# Editing a helical minibinder against a putative phosphatase

The starting design is a 93-residue minibinder that rests three helices against a putative phosphatase.

Target sequence, possibly one domain of the protein: MIFNAKGFLFDMDGTLVDSTAVVESVWRDFCAEYGLDTQAVIAYAHGRQTIDTLTHFIGAGEKTNKIAASLEEVEINTTEGVTEVKGAAALLSKLPPDSWALVTSAGRMLAENRMKAANLPLPIVMVCAEDVMTGKPSPEGYIKAALALGLEPGECVVFEDASAGIKAGLASGASVIAVQPDALGASEAHAVSELSDIMVKISGERFNIICG

Starting design: DEENIEDYKLLMRYARDQLRDAAAEGDREFERELRRQFRAARREMFPTPEERARGDAAMAADQRQGRRADRRLSRAEYREFVREVMRRARRRR

In silico complex, binder last:
């Protein structure tokens, strides 16, 4: 499979950064405290902002906002066990810093901490939770990132692992490559099992992205 | 060139702050200007692909250390900084 693009839009958690242990620990502790089904909450949370997940399970309000801030603070301060998704550093090393963006449901401080913990660089364009009115699966974040790169979304390729994020990328008009998706995600977009299966060739201001 | 590398590290730190502020304001024209200026300065500092690769690697290492800009620049100060960096890069060639 070959994609031609002028820019790259990357999801962070599950796509570039393996934060699974930390994220699951945070939700497990929350669910134990609030008497919620851990598996159901984690499944829903995948790819979504913390506030959107909490609103879904315990409703909107001031209490929910305080819980969301508290959970994010824990995550910001917990970087042990956060690692690179295999092949992320090698892929990013081939890209000029202004050719790619992060589009993440994480807040900006958390995103920067996780990229640092995974030993990954930062792009000049980051779209974080604070930068959008509506989180994934809304395409807002991916559209904003494309425009900040000076591109139309259709000129970009999105890398995602979660169904909510894949839907966001597709709705933006971008091409989507699903990174290690589950069966649902694999049915929604072209899937790769490892980032190391991807080759990028630069041709002028365009990139040829070769999967497989 | 170590001097260009140090300027590049500072450029990246300032550009990220400027981009954060521009994004918060919804100022897409300034976001586009920032990207153009960053690209132009990078090419001036590192004219060859090999030089750009070395510069990018050094900048990435700087970011992993969590270093931040030592102060916040106004847009006018940032534009002047970019002009100065480009002038220095041209002199060093």
């Amino acid at each position: 499979m070959i994609f031609n693009a002028k820019g790259f839009l990357f999801d962070m958690d599950g796509t570039l950064v393996d934060s699974t242990a930390v994220v699951e620990s945070v939700w497990r502790d929350f669910c134990a405290e609030y008497g919620l089904d851990t598996q159901a909450v984690i499944a829903y949370a995948h790819g979504r902002q913390t506030i959107d997940t909490l609103t879904h399970f315990i409703g909107a309000g001031e209490k929910t906002n305080k819980i969301a801030a508290s959970l994010e603070e824990v995550e910001i301060n917990t970087t042990e066990g956060v690692t690179e998704v295999k092949g992320a550093a090698a892929l990013l090393s081939k890209l000029p810093p202004d050719s790619w963006a992060l589009v993440t449901s994480a807040g900006r401080m958390l995103a920067e901490n996780r990229m640092k913990a995974a030993n990954l660089p930062l792009p000049i364009v980051m779209v974080c939770a604070e930068d959008v009115m509506t989180g994934k699966p809304s395409p807002e974040g991916y559209i904003k990132a494309a425009l900040a790169l000076g591109l139309e979304p259709g000129e970009c390729v999105v890398f995602e692992d979660a169904s909510a994020g894949i839907k966001a990328g597709l709705a933006s008009g971008a091409s989507v490559i699903a990174v290690q998706p589950d069966a649902l995600g694999a049915s929604e977009a072209h899937a790769v099992s490892e980032l190391s299966d991807i080759m990028v060739k630069i041709s002028g201001e365009r990139f040829n992205i070769i999967c497989g | 060139d170590e001097e260009n590398i140090e300027d590049y590290k500072l450029l990246m730190r300032y550009a990220r702050d400027q981009l954060r502020d521009a994004a918060a304001e919804g100022d897409r024209e300034f976001e586009r200007e920032l990207r153009r200026q960053f690209r132009a300065a990078r090419r001036e500092m590192f004219p060859t692909p090999e030089e750009r690769a070395r510069g990018d690697a050094a900048m990435a290492a700087d970011q992993r250390q969590g270093r931040r800009a030592d102060r916040r620049l106004s847009r006018a100060e940032y534009r002047e900084f970019v002009r100065e960096v480009m002038r220095r890069a041209r002199r060093r060639r």

On binder helix 1, Met12, Ala15 and Leu19 lie along the target's nonpolar stretch from Pro123 to Val125. Helix 2 reaches from target Leu147 and Leu149 to Pro97 and Asp98, while helix 3 meets Pro97 and the target loop from Asn119 to Leu122.

All structures here are predictions, and effects on binding are computed from them rather than measured. Each edit is made on the template, meaning the best design so far, and compared with it.

## 1. R16F

The edit R16F is predicted to be very harmful. Binder Arg16, on helix 1, only grazes target Glu112, Leu122 and Pro123, yet with phenylalanine the binder cannot be placed reliably. A rigid ring may fit this partly charged spot less well than a flexible, positive side chain. The starting design remains the template.

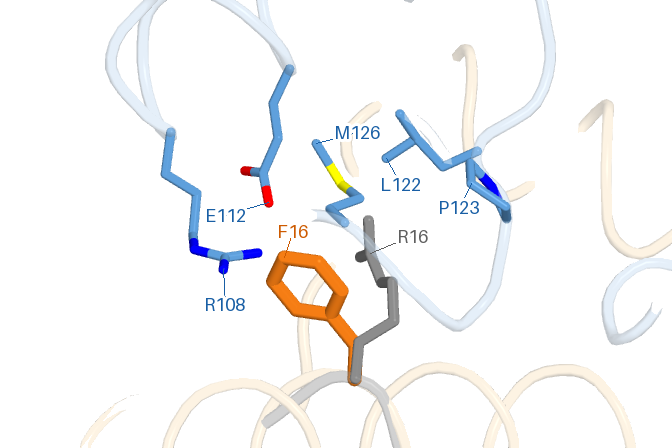
R16F overlaid on the template's pose, with the old side chain gray, the new one orange and target Arg108, Glu112, Leu122, Pro123 and Met126 blue. Dashes in these pictures mark polar contacts in a single prediction; only those that persist from model to model count as bonds in the text.

## 2. R28Q

On helix 2, R28Q is predicted to be harmful and is dropped. Binder Arg28 leans against target Leu147, whereas the glutamine design has no dependable position on the target. Glutamine is shorter and neutral, so lost reach or lost charge could be responsible.

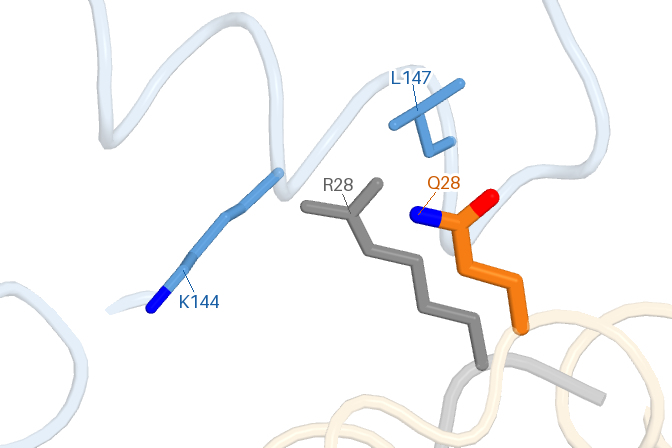
R28Q beside target Lys144 and Leu147.

## 3. F38Y

F38Y adds only a hydroxyl group, but is predicted to be very harmful. Binder Phe38, on helix 2, nestles against target Pro97, Asp98 and Ile124. With tyrosine the arrangement of the complex becomes uncertain, perhaps because the site offers the hydroxyl neither room nor a suitable hydrogen bond. Phenylalanine stays.

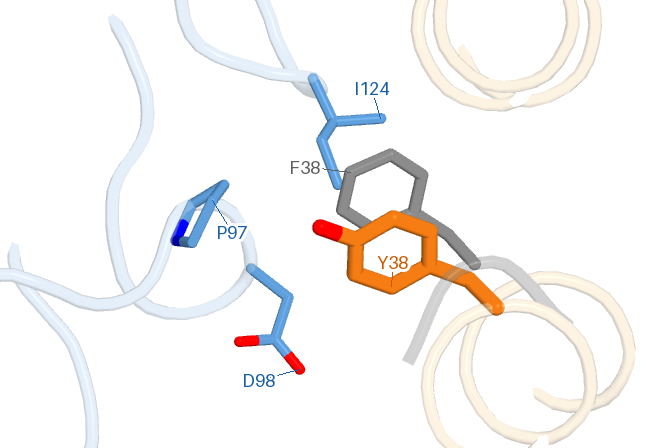
F38Y with target Pro97, Asp98 and Ile124.

## 4. R64V

A strongly harmful effect is predicted for R64V, so the template stands. Binder Arg64, on helix 3, touches target Asn119 and forms a hydrogen bond with it. The valine design yields no trustworthy complex. Valine's short, branched side chain cannot make that bond and is less at home in a helix, and either drawback may contribute.

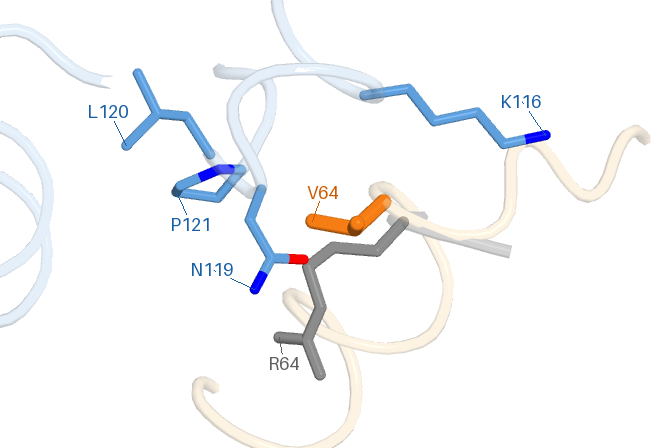
R64V overlaid on the template's pose, near target Lys116, Asn119, Leu120 and Pro121.

## 5. E51A

The edit E51A is predicted to be very harmful and is set aside. Binder Glu51, on helix 3, has no persistent contact with the target, yet alanine leaves the binder's placement in doubt. The contacts do not explain this result.

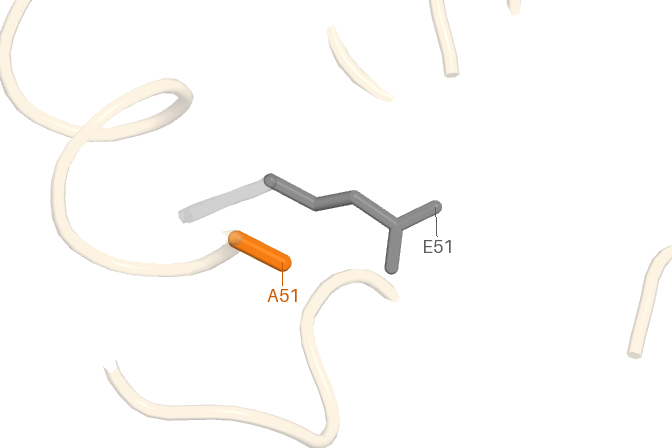
E51A, with no target residue close enough to draw.

## 6. F38A

Removing the ring with F38A is predicted to be very harmful. Alanine probably cannot fill the space that binder Phe38 occupies against target Pro97, Asp98 and Ile124, and no reliable complex emerges. Together with the tyrosine design, this suggests a site closely matched to phenylalanine, which the template keeps.

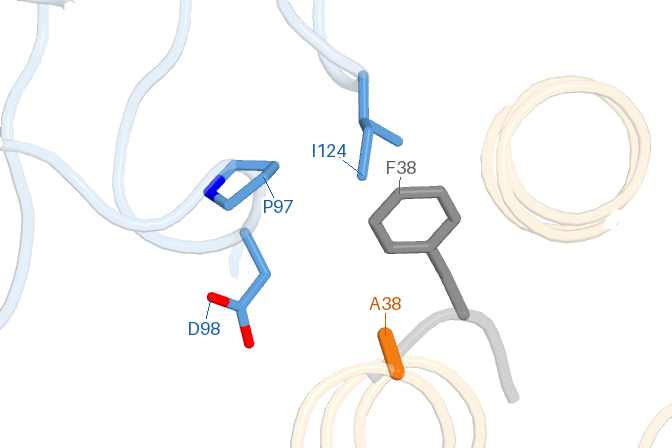
F38A with target Pro97, Asp98 and Ile124.

## 7. R28Y

R28Y is predicted to be strongly harmful and is not kept. A ring could in principle replace the packing of binder Arg28 against target Leu147, but this design has no convincing placement. Bulk and a polar tip appear insufficient to stand in for arginine.

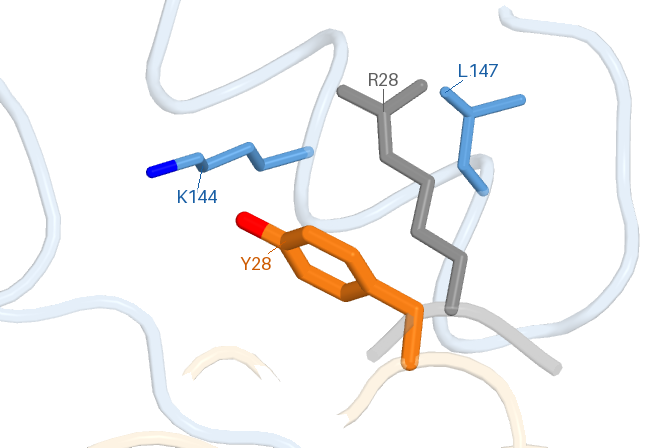
R28Y beside target Lys144 and Leu147.

## 8. R64A

Trimming the side chain with R64A is predicted to be very harmful. The edit removes the arginine that meets target Asn119, and the binder's position becomes unclear. Because alanine suits helices well, lost reach and hydrogen bonding explain the alanine and valine designs together better than helix stability does. The template is unchanged.

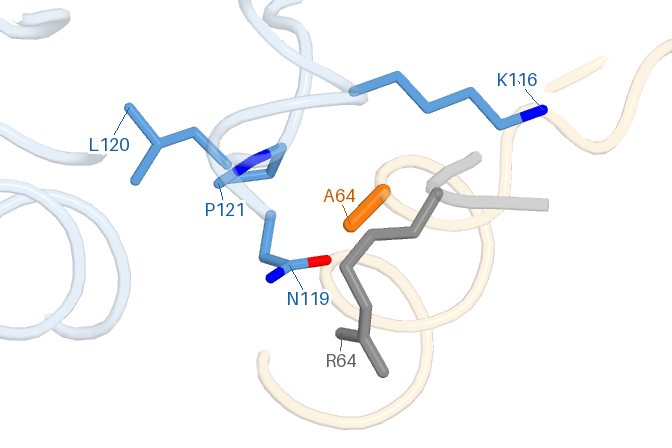
R64A near target Lys116, Asn119, Leu120 and Pro121.

## 9. R28F

For R28F, the predicted effect is harmful. The contact between binder Arg28 and target Leu147 gives way to a poorly defined complex. Glutamine, tyrosine and phenylalanine all lack arginine's positive charge and long, flexible stem, so one or both features probably matter. Arginine is retained.

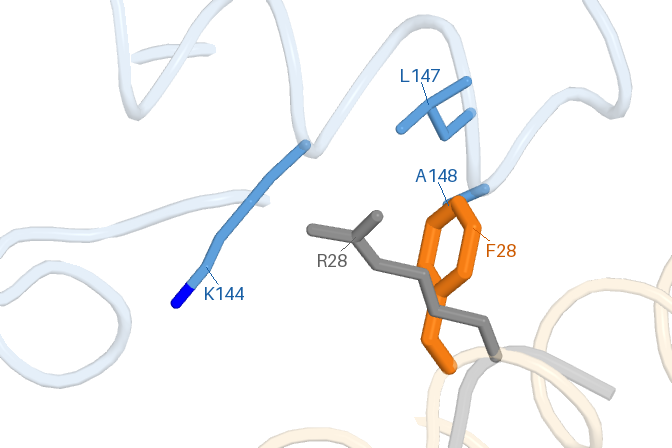
R28F beside target Lys144, Leu147 and Ala148.

## 10. F30Y

The edit F30Y is predicted to be very helpful, and this design becomes the template. Neither ring at this helix 2 position makes lasting contact with the target, so the effect appears indirect.

Elsewhere, binder Arg16 now rests against target Leu122 and hydrogen-bonds to the backbone of Pro123, although it also nears the like charge of target Arg108. Binder Leu19 loses target Val125, and binder Arg64 loses its hydrogen bond to target Asn119. The binder may be settling differently, but the contacts do not show how the hydroxyl would cause that.

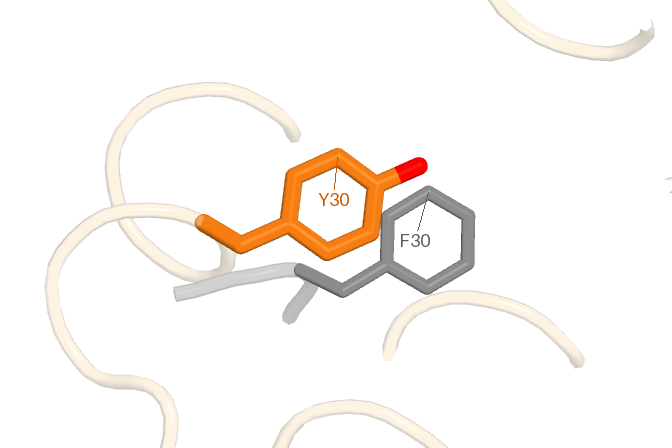
F30Y, with no target residue close enough to draw.

## 11. E31L

Added to the Tyr30 template, E31L is predicted to be strongly helpful and is carried forward. Both glutamate and leucine at this helix 2 position touch target Ala148. The likely gain is a better chemical match, since leucine can cover a methyl group without the cost of drawing a charge out of water.

Binder Arg35, Gln63 and Arg64 also gain contacts with target Gly150, Pro121 and Leu120, respectively, and binder Arg16 is no longer close to target Arg108. In exchange, binder Met12 loses target Pro123, and binder Ala15 loses target Ile124.

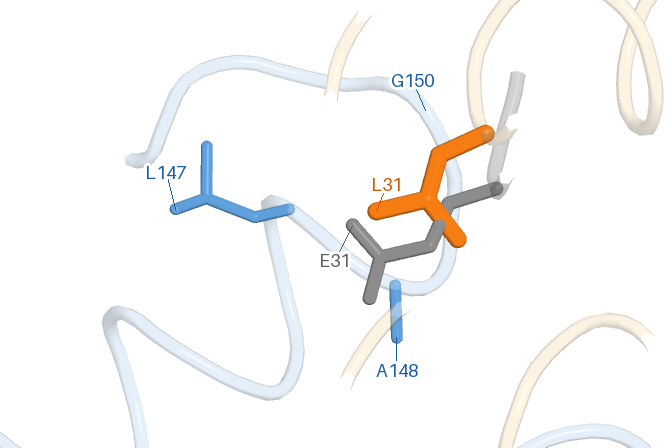
E31L with target Leu147, Ala148 and Gly150.

## 12. M12A

On helix 1, M12A is predicted to be harmful. In the template, binder Met12 lies against target Pro97 and Ile124, while alanine only brushes Ile124. Its neighbours loosen too: binder Arg16 loses its hydrogen bond to target Pro123, and binder Leu19 and Arg20 lose their packing against target Ile124 and Arg108, respectively.

New contacts, including a salt bridge from binder Arg16 to target Glu112, do not compensate. Methionine's bulk seems to help seat the helix, and it stays.

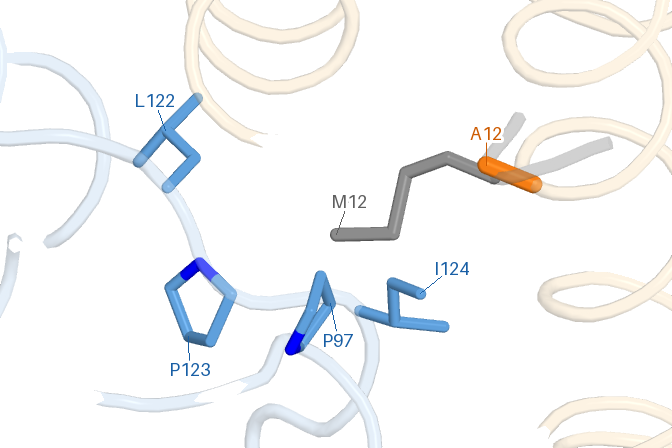
M12A with target Pro97, Leu122, Pro123 and Ile124.

## 13. R64W

A harmful effect is predicted for R64W, which is not adopted. In the current template, binder Arg64 runs along target Asn119, Leu120 and Pro121. Tryptophan meets Leu122 instead, and among other shifts, binder Ala60 loses target Pro121. Size alone seems insufficient here, and a flexible chain probably follows this loop better than a broad ring.

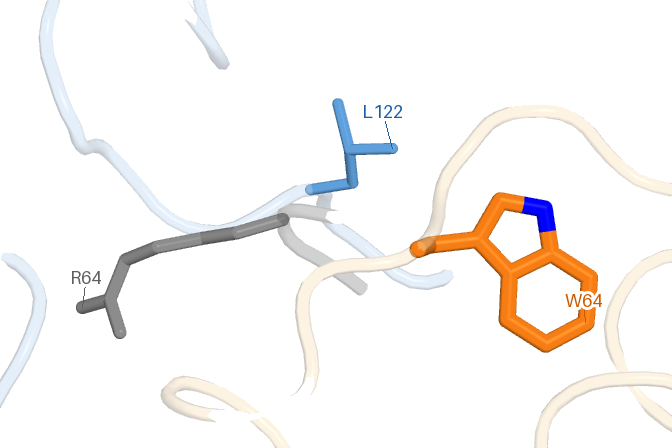
R64W near target Leu122, with the old binder overlaid on the new pose.

## 14. F38E

F38E is predicted to be very harmful, leaving the template as it is. Binder Phe38 covers target Pro97, Asp98 and Ile124, but the glutamate design cannot be positioned with any certainty. The edit likely sacrifices the ring's fit while placing a negative charge beside Asp98 and its nonpolar neighbours.

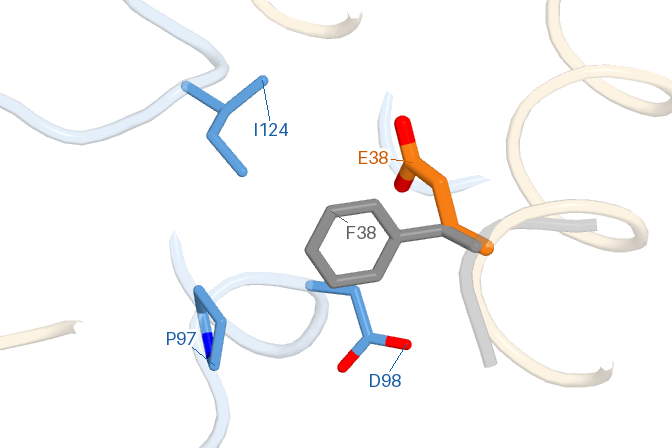
F38E with target Pro97, Asp98 and Ile124.

## 15. R39Y

The edit R39Y is predicted to be strongly harmful and is discarded. Binder Arg39, on helix 2, forms a salt bridge with target Asp98. Neutral tyrosine cannot supply that charge pairing, which may be why this design lacks a well-defined place on the target.

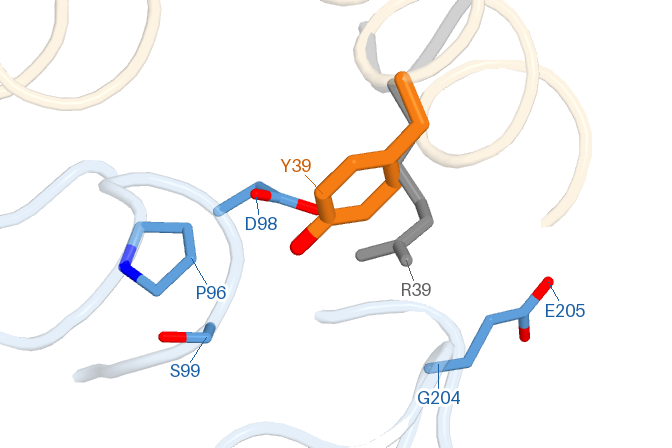
R39Y overlaid on the template's pose, near target Pro96, Asp98, Ser99, Gly204 and Glu205.

## 16. A23M

Lengthening a helix 1 side chain with A23M is predicted to be helpful, and the edit is kept. Binder Ala23 touches only target Ala148, whereas methionine keeps that contact and extends to Val127 and Asp131. It plausibly fills space that alanine leaves empty. Binder Arg16 and Gln63 also pick up packing against target Leu122, while binder Met12 and Arg42 lose target Pro97 and Pro96, respectively.

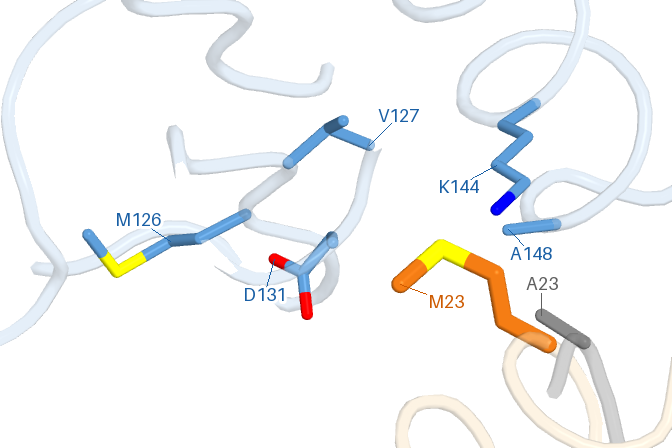
A23M with target Met126, Val127, Asp131, Lys144 and Ala148.

## The best design

The best design combines F30Y, E31L and A23M, which together are predicted to be very helpful relative to the start. Its interface is modelled with confidence.

Final sequence: DEENIEDYKLLMRYARDQLRDAMAEGDREYLRELRRQFRAARREMFPTPEERARGDAAMAADQRQGRRADRRLSRAEYREFVREVMRRARRRR

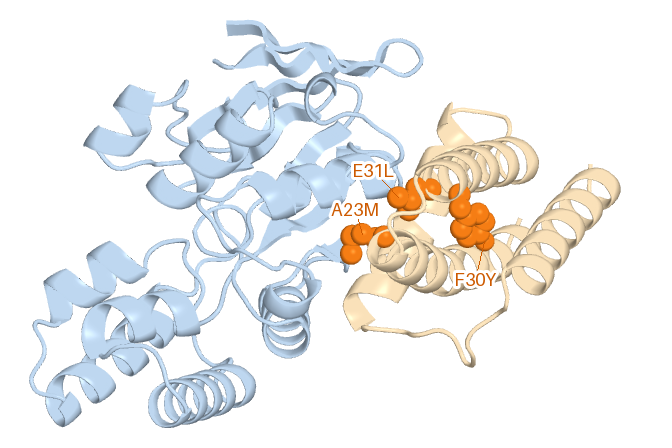
The whole final complex, with the target pale blue, the binder pale orange and the side chains changed by A23M, F30Y and E31L as orange spheres.

## What this target wants from a binder

The predictions favor substantial nonpolar side chains over the target's hydrophobic surface. Binder Met12 and Leu19 cover target Pro123 to Val125, binder Phe38 fits against target Pro97 and Ile124, and binder Met23 and Leu31 meet target Ala148.

Around these, the predictions favor long polar side chains, especially arginine. In the final model, binder Arg35 and Arg39 pair with target Asp98, and binder Arg28 pairs with target Glu152. Binder Arg16, Gln63 and Arg64 follow the target loop from Asn119 to Ile124. Binder Tyr30 and Glu51 are also preferred, although neither holds a steady contact.

The changes to avoid are shrinking binder Met12, making Phe38 smaller or more polar, and trading the arginines at binder positions 16, 28, 39 and 64 for aromatic rings. At positions 28 and 64, the shorter neutral side chains tried are predicted to be harmful as well.